# Nanobody variants against a Cytophaga hutchinsonii IS200-like protein

The target was the transposase IS200-like domain-containing protein of Cytophaga hutchinsonii, or possibly one domain of it.

Target sequence: MIFLPGEFYHVYNRGNNKQLIFLENDNYIYFLQKMKKEIAAIADIAAYCLMPNHYHIILYVREDTDENKSKILSRKLGTLQSSYAQGMNKRYGTVDLYFNKK

Starting nanobody, numbered sequentially like the target: DVQLVESGGGLVQAGGSLRLSCAASGFTVREYAMYWGRQAPGKGREWVSGIFPYDGSTAYASSVKGRFTISRDNAKNTLYLQMNNLKPEDTALYYCVKDSGLPSGDSYYGVGVEYWGQGTQVTVSS

Folding the sequences together gives this model.
């Protein structure tokens, strides 16, 4: 996905089959920590809304973002979701968390 | 055709309140993410507040949280921004924005955010 510099983007996803993403308060904190770790270095997080089965993130793509940084941002958004899901599945054992694809 | 018409701006003393309106036509506001953005003189665009499709969950920039309230009236197809405890730094041209994304809601990555309308000026004097 190509992110244009100086533009705002709405990043949205939900749990597969309306699955809950967040089961308890510590899960929200864990997601926010992942989001800061993966995203804040390369884009500005203007706002977020975390709901039990879906999330919204508003990103500002910085003015100096080139195609390479745009590709890194795209990969980091994927890493946010995959690392969160892996951590949740490991912590809860039988929880099979997947985010919707595409 | 999509049209967004902002109104309700004006000159107000610090600590005062204003309510901005955005009359929308050509689409149903409930089905899309809708935002308020602003741009102060000599500064870049700032995302202020948003209301998301259907369930109406909301988000706010930290600079306005607790002071501003976004809402919509689905029967009038109109978006609102209630601005309380206004400060001189809130002085800006305020834009109503429709998200250009797909209504399906099955995106892994987000869709582009667009700015629409001419904007309405808010000026807060000290």
């Amino acid at each position: 996905m190509i992110f244009l510099p100086g533009e705002f983007y709405h990043v949205y996803n939900r749990g597969n089959n309306k699955q809950l993403i967040f089961l308890e308060n510590d899960n929200y904190i864990y997601f926010l920590q992942k989001m800061k770790k993966e995203i804040a270095a390369i884009a500005d997080i203007a706002a977020y809304c975390l709901m039990p089965n879906h999330y919204h993130i508003i990103l500002y793509v910085r003015e100096d973002t080139d195609e390479n940084k745009s590709k890194i941002l795209s990969r980091k958004l994927g890493t946010l979701q995959s690392s969160y899901a892996q951590g949740m599945n490991k912590r809860y054992g039988t929880v099979d968390l997947y985010f919707n694809k595409k | 055709d999509v049209q967004l018409v902002e109104s309700g701006g004006g000159l107000v003393q610090a600590g005062g309140s204003l309510r901005l309106s955005c009359a929308a036509s050509g689409f149903t506001v409930r089905e899309y993410a809708m935002y308020w953005g602003r741009q102060a003189p000599g500064k870049g665009r700032e995302w202020v507040s948003g209301i998301f499709p259907y369930d109406g969950s909301t988000a706010y920039a930290s600079s306005v949280k607790g002071r501003f309230t976004i809402s919509r009236d689905n029967a009038k197809n109109t978006l609102y921004l209630q601005m309380n405890n206004l400060k001189p730094e809130d002085t800006a041209l305020y834009y109503c924005v429709k998200d250009s994304g797909l209504p399906s809601g099955d995106s892994y990555y987000g869709v582009g955010v667009e700015y629409w309308g001419q904007g309405t000026q808010v000026t807060v004097s000290s």

All structures and effects on binding were predicted by computer rather than measured.

## Gly110 to Val

In the binder's CDR3, Gly110 formed a backbone-to-backbone hydrogen bond with target His10. Changing it to Val was predicted to improve binding, and the edit was carried forward. Val110 no longer made that bond, but lay against target Met1, Phe3 and Tyr9. Its branched, nonpolar side chain probably covered a hydrophobic patch that glycine could not reach.

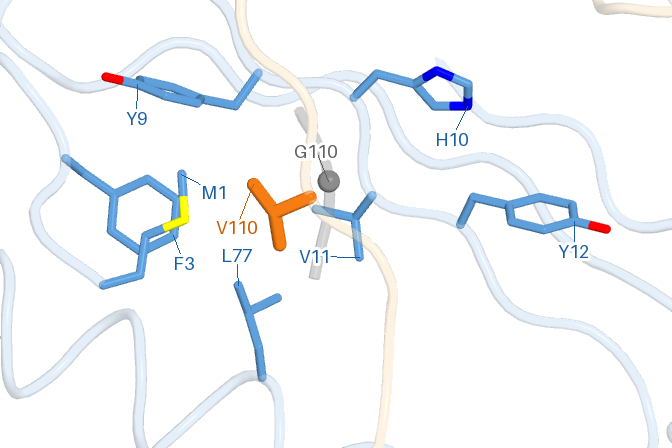
Gly110 to Val near target Met1, Phe3, Tyr9 and His10, with the old side chain gray, the new one orange and target residues blue. These views use one predicted model apiece and draw its polar contacts as dashes; the discussion ignores those that don't recur across predictions.

## Asp55 to Arg and Tyr108 to Val

Binder Asp55, in CDR2, grazed target His54, while Tyr108, in CDR3, rested against the helical target residue Gln81. The variant with Arg55 and Val108 was predicted to be far less able to bind than the best design so far, and was discarded. Arg55 only brushed target Asn53, Val108 met Met1, Phe3 and Val11, and binder Tyr109 gained packing and a hydrogen bond with His10. The charge reversal or the lost aromatic ring could have been responsible, but their effects were not separated.

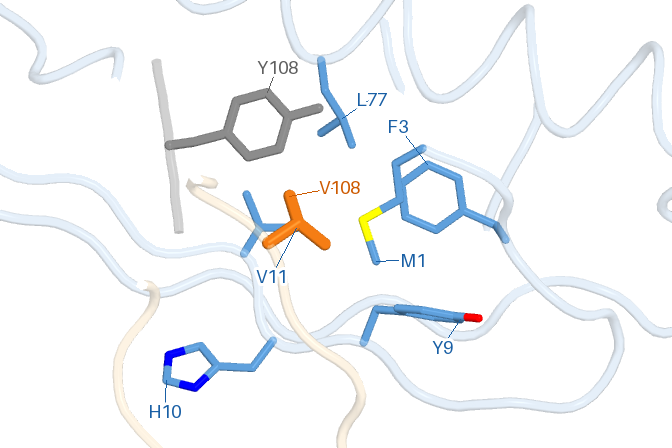
Tyr108 to Val near target Met1, Phe3 and Val11, with the old binder laid onto the new pose.

## Phe52 to Pro

The ring of binder Phe52, in CDR2, sat against His10, His56 and Ile58 on the target's strands. With Pro in its place, predicted affinity fell sharply, and Phe52 was retained. The variant could not be placed reliably on the target, so its contacts were unknown. Proline lacks both the aromatic surface and the backbone NH of phenylalanine, so it may have removed an anchor or distorted the start of CDR2.

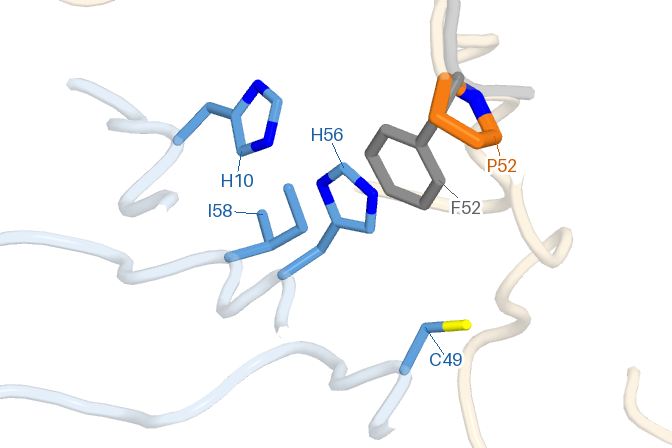
Phe52 to Pro near target His10, His56 and Ile58, with the variant laid onto the earlier design's pose.

## Val110 to Ile

Binder Val110 covered target Met1, Phe3 and Tyr9. After its replacement by Ile, predicted affinity was about the same, and Val was kept. Ile110 preserved those contacts and also reached target Val11. The patch apparently had room for another carbon, but valine already supplied the useful packing.

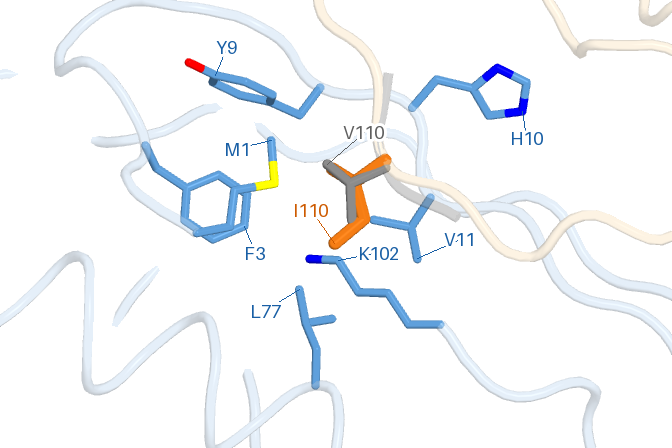
Val110 to Ile near target Met1, Phe3, Tyr9 and Val11.

## Val111 to Gln

In CDR3, binder Val111 leaned on target His10 and shared a backbone hydrogen bond with it. An edit to Gln was expected to leave binding largely alone and was not adopted. Gln111 kept the hydrogen bond but lost the packing, while binder Tyr108 gained contact with target Lys101. This suggested that the position contributed mainly through its backbone.

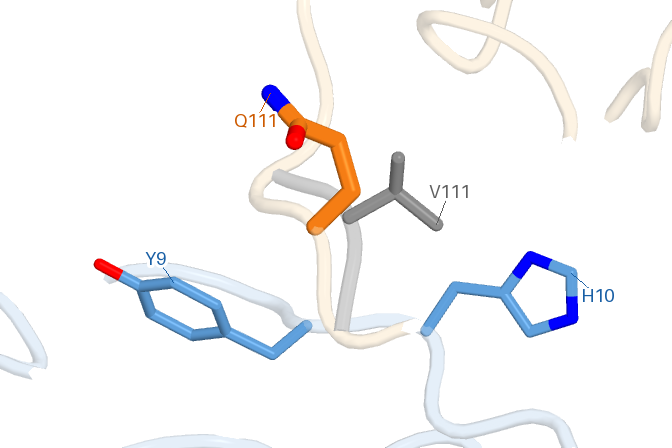
Val111 to Gln beside target Tyr9 and His10.

## Ser107 to Thr

Binder Ser107, in CDR3, made only glancing contact with target Asn13 and Asn100. The Thr variant was predicted to bind about as well as the best design so far, which remained unchanged. Thr107 skimmed the same residues and Tyr12. The added methyl group seemed to find no pocket to fill.

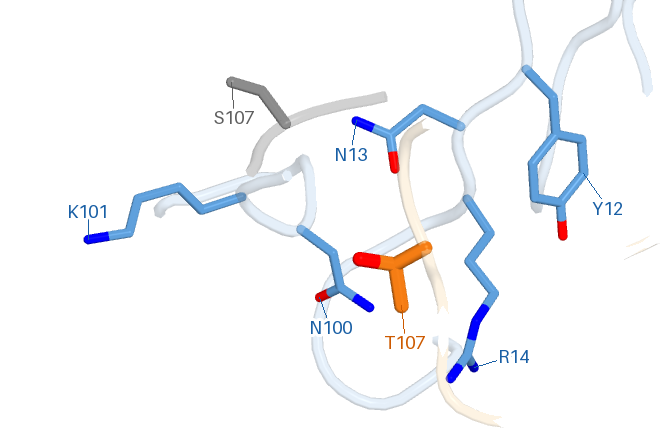
Ser107 to Thr near target Tyr12, Asn13 and Asn100, with the old binder laid onto the new pose.

## Ser107 to Tyr

The same serine, at the fringe of target Asn13 and Asn100, was changed to Tyr. Predicted affinity was roughly maintained, and Ser107 stayed. Despite its size, Tyr107 only brushed target Tyr12, Asn13 and Asn100, as threonine had. The side chain probably lay outside the tightly packed part of the interface.

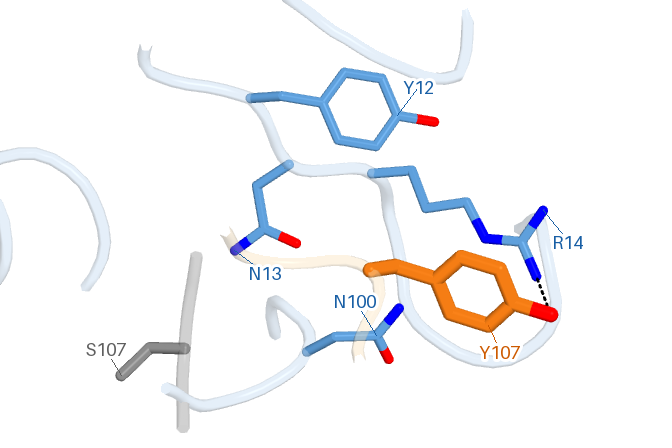
Ser107 to Tyr near target Tyr12, Asn13 and Asn100, with the old binder laid onto the new pose.

## Asp106 to Glu and Gly112 to Ser

Both binder residues lay in CDR3 and made slight contacts, Asp106 with target Asn100 and Lys101, and Gly112 with Phe8 and Tyr9. After the edits to Glu106 and Ser112, computed affinity was about the same, and neither was kept. Glu106 grazed target Tyr12, Ser112 had no persistent partner, and binder Tyr109 gained packing and a hydrogen bond with His10. Neither new side chain appeared to engage the target firmly, although opposing effects could not be excluded.

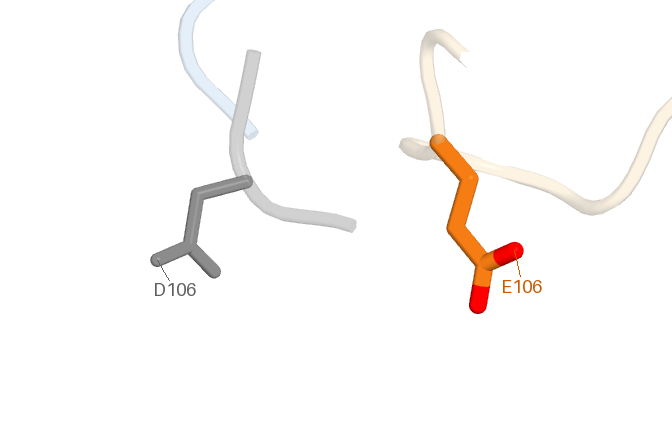
Asp106 to Glu, with the old binder laid onto the new pose and no target residue close enough to be drawn.

## Tyr108 to Phe

Binder Tyr108 lay against target Gln81. Removing its hydroxyl by an edit to Phe was predicted to have little effect on binding, so Tyr was retained. Phe108 contacted target Val11, Asn13, Leu77, Gln81 and Lys102, a wider footprint that brought no clear benefit. The hydroxyl seemed dispensable in this background, with the ring sufficient for packing.

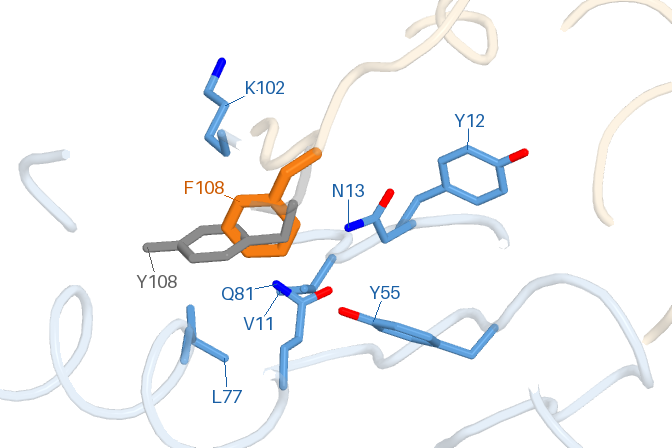
Tyr108 to Phe among target Val11, Asn13, Leu77, Gln81 and Lys102.

## Val111 to Gly

Binder Val111 met target His10 through both packing and a backbone hydrogen bond. The Gly variant was predicted to be better able to bind and became the best design so far. Gly111 kept only the backbone bond, and binder Tyr35, in CDR1, lost its own hydrogen bond to His10. These contacts did not explain the gain. Since glutamine had also shed the packing without benefit, glycine's small size or backbone freedom may have helped the loop settle.

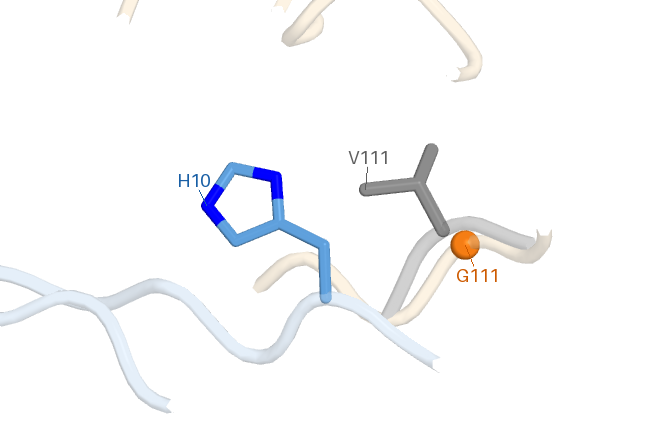
Val111 to Gly beside target His10.

## Val113 to Leu

Binder Val113, in CDR3, only just reached target Phe8. With Leu there, predicted affinity improved, and the edit was carried forward. Leu113 nestled against target Phe8 and Tyr9 and formed a backbone hydrogen bond with Phe8. Binder Tyr35 also regained its bond to His10, and the Tyr108 backbone bonded to Asn13. The longer nonpolar side chain probably reached the aromatic rings more readily and helped align CDR3 along this target strand.

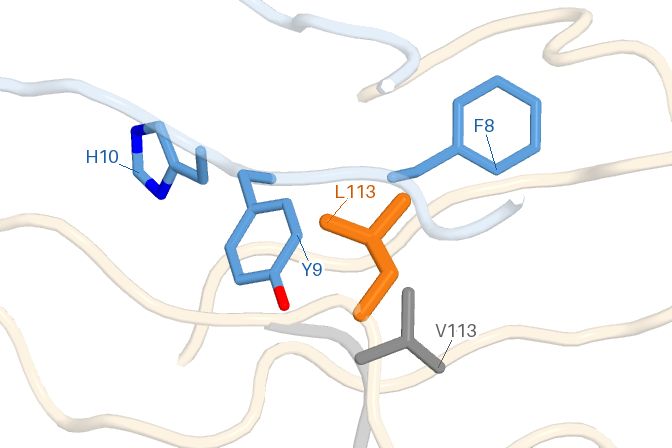
Val113 to Leu near target Phe8, Tyr9 and His10.

## Phe52 to Trp and Tyr109 to Arg

Binder Phe52 contacted target His10, His56 and Ile58. Tyr109, in CDR3, now lay against His10 and Tyr12 and shared a backbone hydrogen bond with Tyr12. After the edits to Trp52 and Arg109, predicted affinity was much lower, and both were dropped.

Trp52 kept the old contacts and added target Cys49, while Arg109 held Tyr12 but left His10. Binder Val110 gained contact with Tyr9, but the backbone bonds from binder Gly105 to Tyr12 and from Asp106 to Asn100 disappeared, as did the packing of framework Trp116 against Phe8. The larger ring or the new charge may have shifted the binder, though neither edit was tested alone.

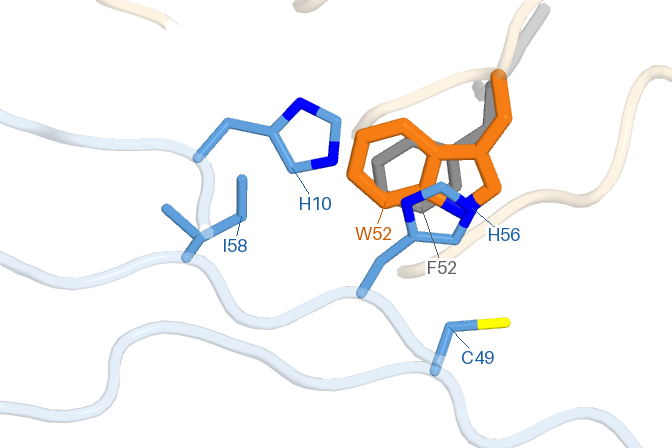
Phe52 to Trp near target His10, Cys49, His56 and Ile58.

## Tyr109 to Asn

Binder Tyr109 spanned target His10 and Tyr12, pairing with the backbone of the latter. An edit to Asn alone was predicted to worsen binding, so the best design so far stood. Asn109 lost His10 but kept the Tyr12 contacts and added a hydrogen bond to that residue's backbone.

Nearby, the binder's Ser107 backbone bonded to target Asn13 and Gln81, and Tyr108 bonded to the Ser74 backbone. Backbone bonds were lost from binder Gly105 to Tyr12, Asp106 to Asn100 and Tyr108 to Asn13. The loop seemed to have rearranged, but this exchange of contacts gave no clear reason for the decline.

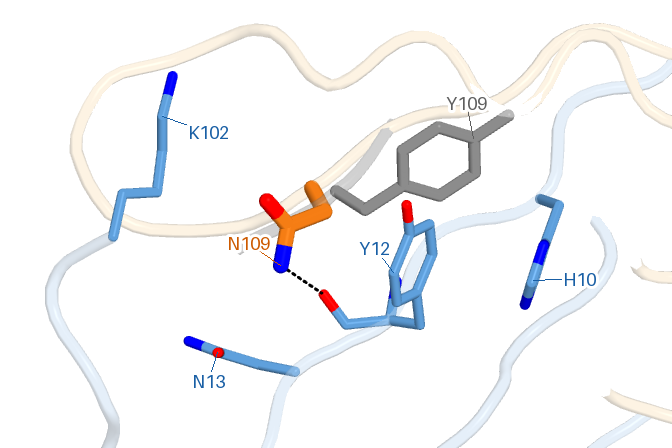
Tyr109 to Asn near target His10, Tyr12 and Asn13.

## Pro103 to Leu and Tyr109 to Asn

Binder Pro103, in CDR3, had no lasting contact with the target, whereas Tyr109 engaged His10 and Tyr12. The variant with Leu103 and Asn109 was predicted to bind better than the best design so far, and both edits were carried forward.

Leu103 merely brushed target Met1 and Tyr9, but binder Ser104 now rested against Met1. Asn109 kept the packing and backbone pairing with Tyr12, and the Ser107 backbone again bonded to Asn13 and Gln81. Binder Asp99 lost contact with His10, and the Gly105 and Asp106 bonds to Tyr12 and Asn100 were again lost. Since Asn109 alone had been unfavorable, Leu103 made the difference in this background. Removing proline's backbone constraint may have let the rearranged loop fit better, although Leu103 was never tried with Tyr109.

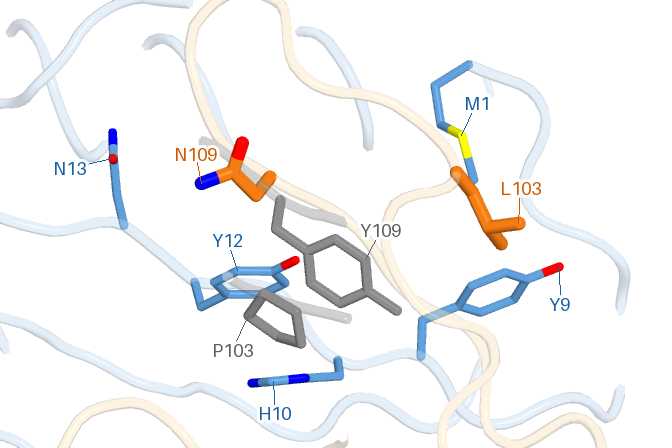
Pro103 to Leu and Tyr109 to Asn near target Met1, Tyr9, His10, Tyr12 and Asn13.

## Tyr54 to Leu

In CDR2, binder Tyr54 lay against target Arg14 and His54. With Leu substituted, predicted affinity was essentially maintained, and Tyr54 was kept. Leu54 made no consistent contact with the target. The tyrosine's packing against these polar residues therefore seemed to contribute little.

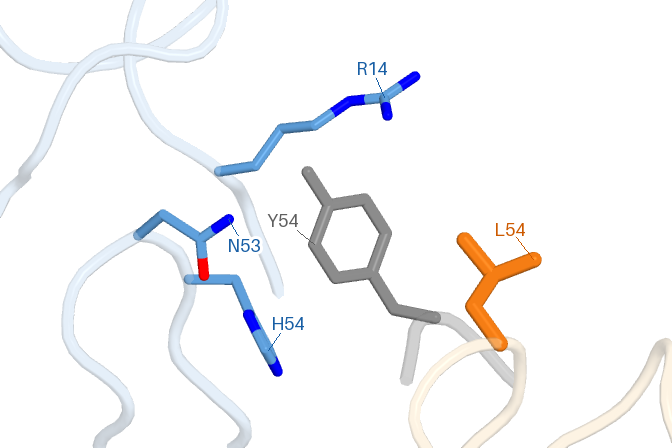
Tyr54 to Leu near target Arg14, Asn53 and His54.

## Ala59 to Val

Binder Ala59, in CDR2, lightly contacted target Tyr48 and Cys49. After the edit to Val, modelled affinity was about the same, and the edit was not retained. Val59 fitted more closely against Cys49, but the extra nonpolar contact was probably too small to matter.

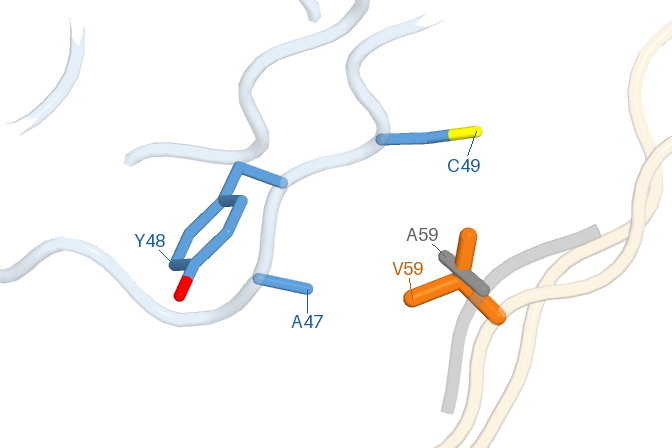
Ala59 to Val near target Ala47, Tyr48 and Cys49.

## Asn109 to His

Binder Asn109 rested against target Tyr12 and paired with its backbone. Changing it to His was predicted to weaken binding, and Asn109 stayed. His109 preserved both interactions and restored packing against target His10, but binder Ser104 lost contact with Met1. A ring reaching His10 was thus no guarantee of benefit, and the preferred residue here probably depended on the shape of the surrounding loop.

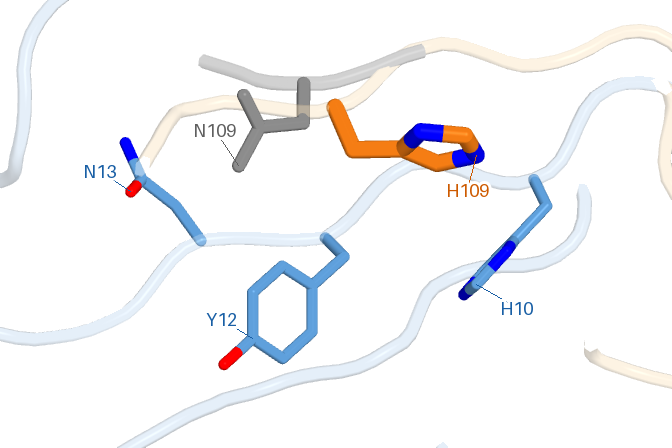
Asn109 to His near target His10, Tyr12 and Asn13.

## Phe52 to His

Binder Phe52 still bridged target His10, His56 and Ile58. The His variant was predicted to be far less able to bind and was discarded. His52 contacted only His56, and binder Leu113 lost its backbone bond with target Phe8. The smaller, more polar ring probably filled the site poorly, consistent with the proline result in pointing to a need for a well-fitted hydrophobic ring.

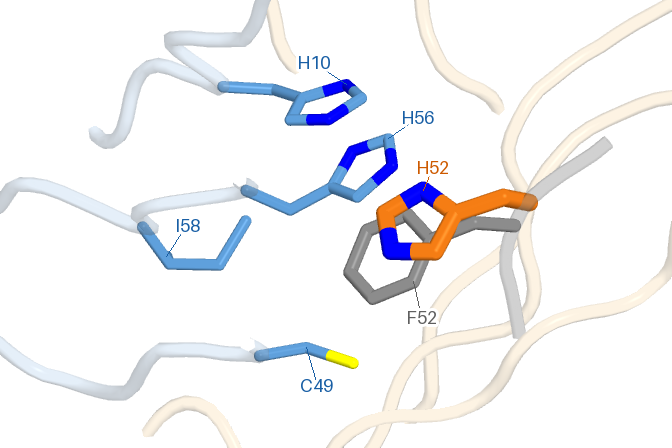
Phe52 to His near target His10, His56 and Ile58.

## Asp106 to Thr

Binder Asp106 now shared a backbone hydrogen bond with target Lys102. With Thr in its place, predicted affinity was about unchanged, and Asp106 was retained. Thr106 made the same bond, suggesting that the backbone mattered more than the negative charge, even beside a lysine.

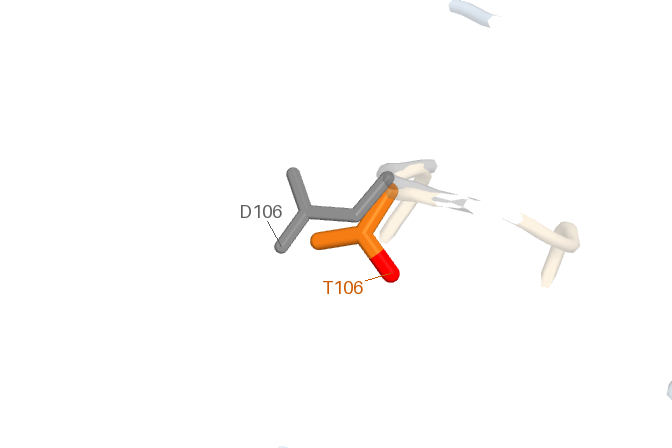
Asp106 to Thr, with no target residue close enough to be drawn.

## The final design

The best design overall carried Pro103 to Leu, Tyr109 to Asn, Gly110 to Val, Val111 to Gly and Val113 to Leu, all in CDR3. It was predicted to bind far better than the starting nanobody, with a confidently modelled interface.

Final sequence: DVQLVESGGGLVQAGGSLRLSCAASGFTVREYAMYWGRQAPGKGREWVSGIFPYDGSTAYASSVKGRFTISRDNAKNTLYLQMNNLKPEDTALYYCVKDSGLLSGDSYNVGGLEYWGQGTQVTVSS

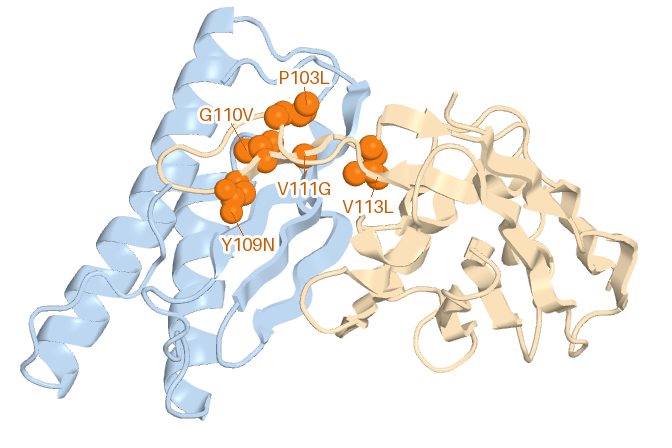
The final complex, with the target pale blue, the binder pale orange and side chains that differ from the start as orange spheres.

## What the predictions favored against this target

The predictions favored a CDR3 running along a target strand, with binder residues 109, 111 and 113 pairing with the backbones of Tyr12, His10 and Phe8. Side chains were best kept nonpolar at 110, where Val or Ile covered target Met1, Phe3 and Tyr9, and at 113, where Leu met Phe8 and Tyr9. Gly was preferred at 111, and Asn at 109 only together with Leu103. At 108, Tyr or Phe suited the surface beside the target helix around Leu77.

Outside CDR3, the predictions favored Phe52 against target His10, His56 and Ile58. Binder Tyr35 bonded to His10, framework Trp47 covered Phe8, Ala47 and Ile58, and framework Arg45 formed a salt bridge with Glu7, although these three were never varied. Binder positions 54, 59, 106 and 107 tolerated the substitutions tried without predicted gain.

The predictions argued against Pro or His at 52, His in place of Asn109, and the pairs Arg55 with Val108 and Trp52 with Arg109. Overall, they favored hydrophobic fit and backbone pairing over simply adding contacts.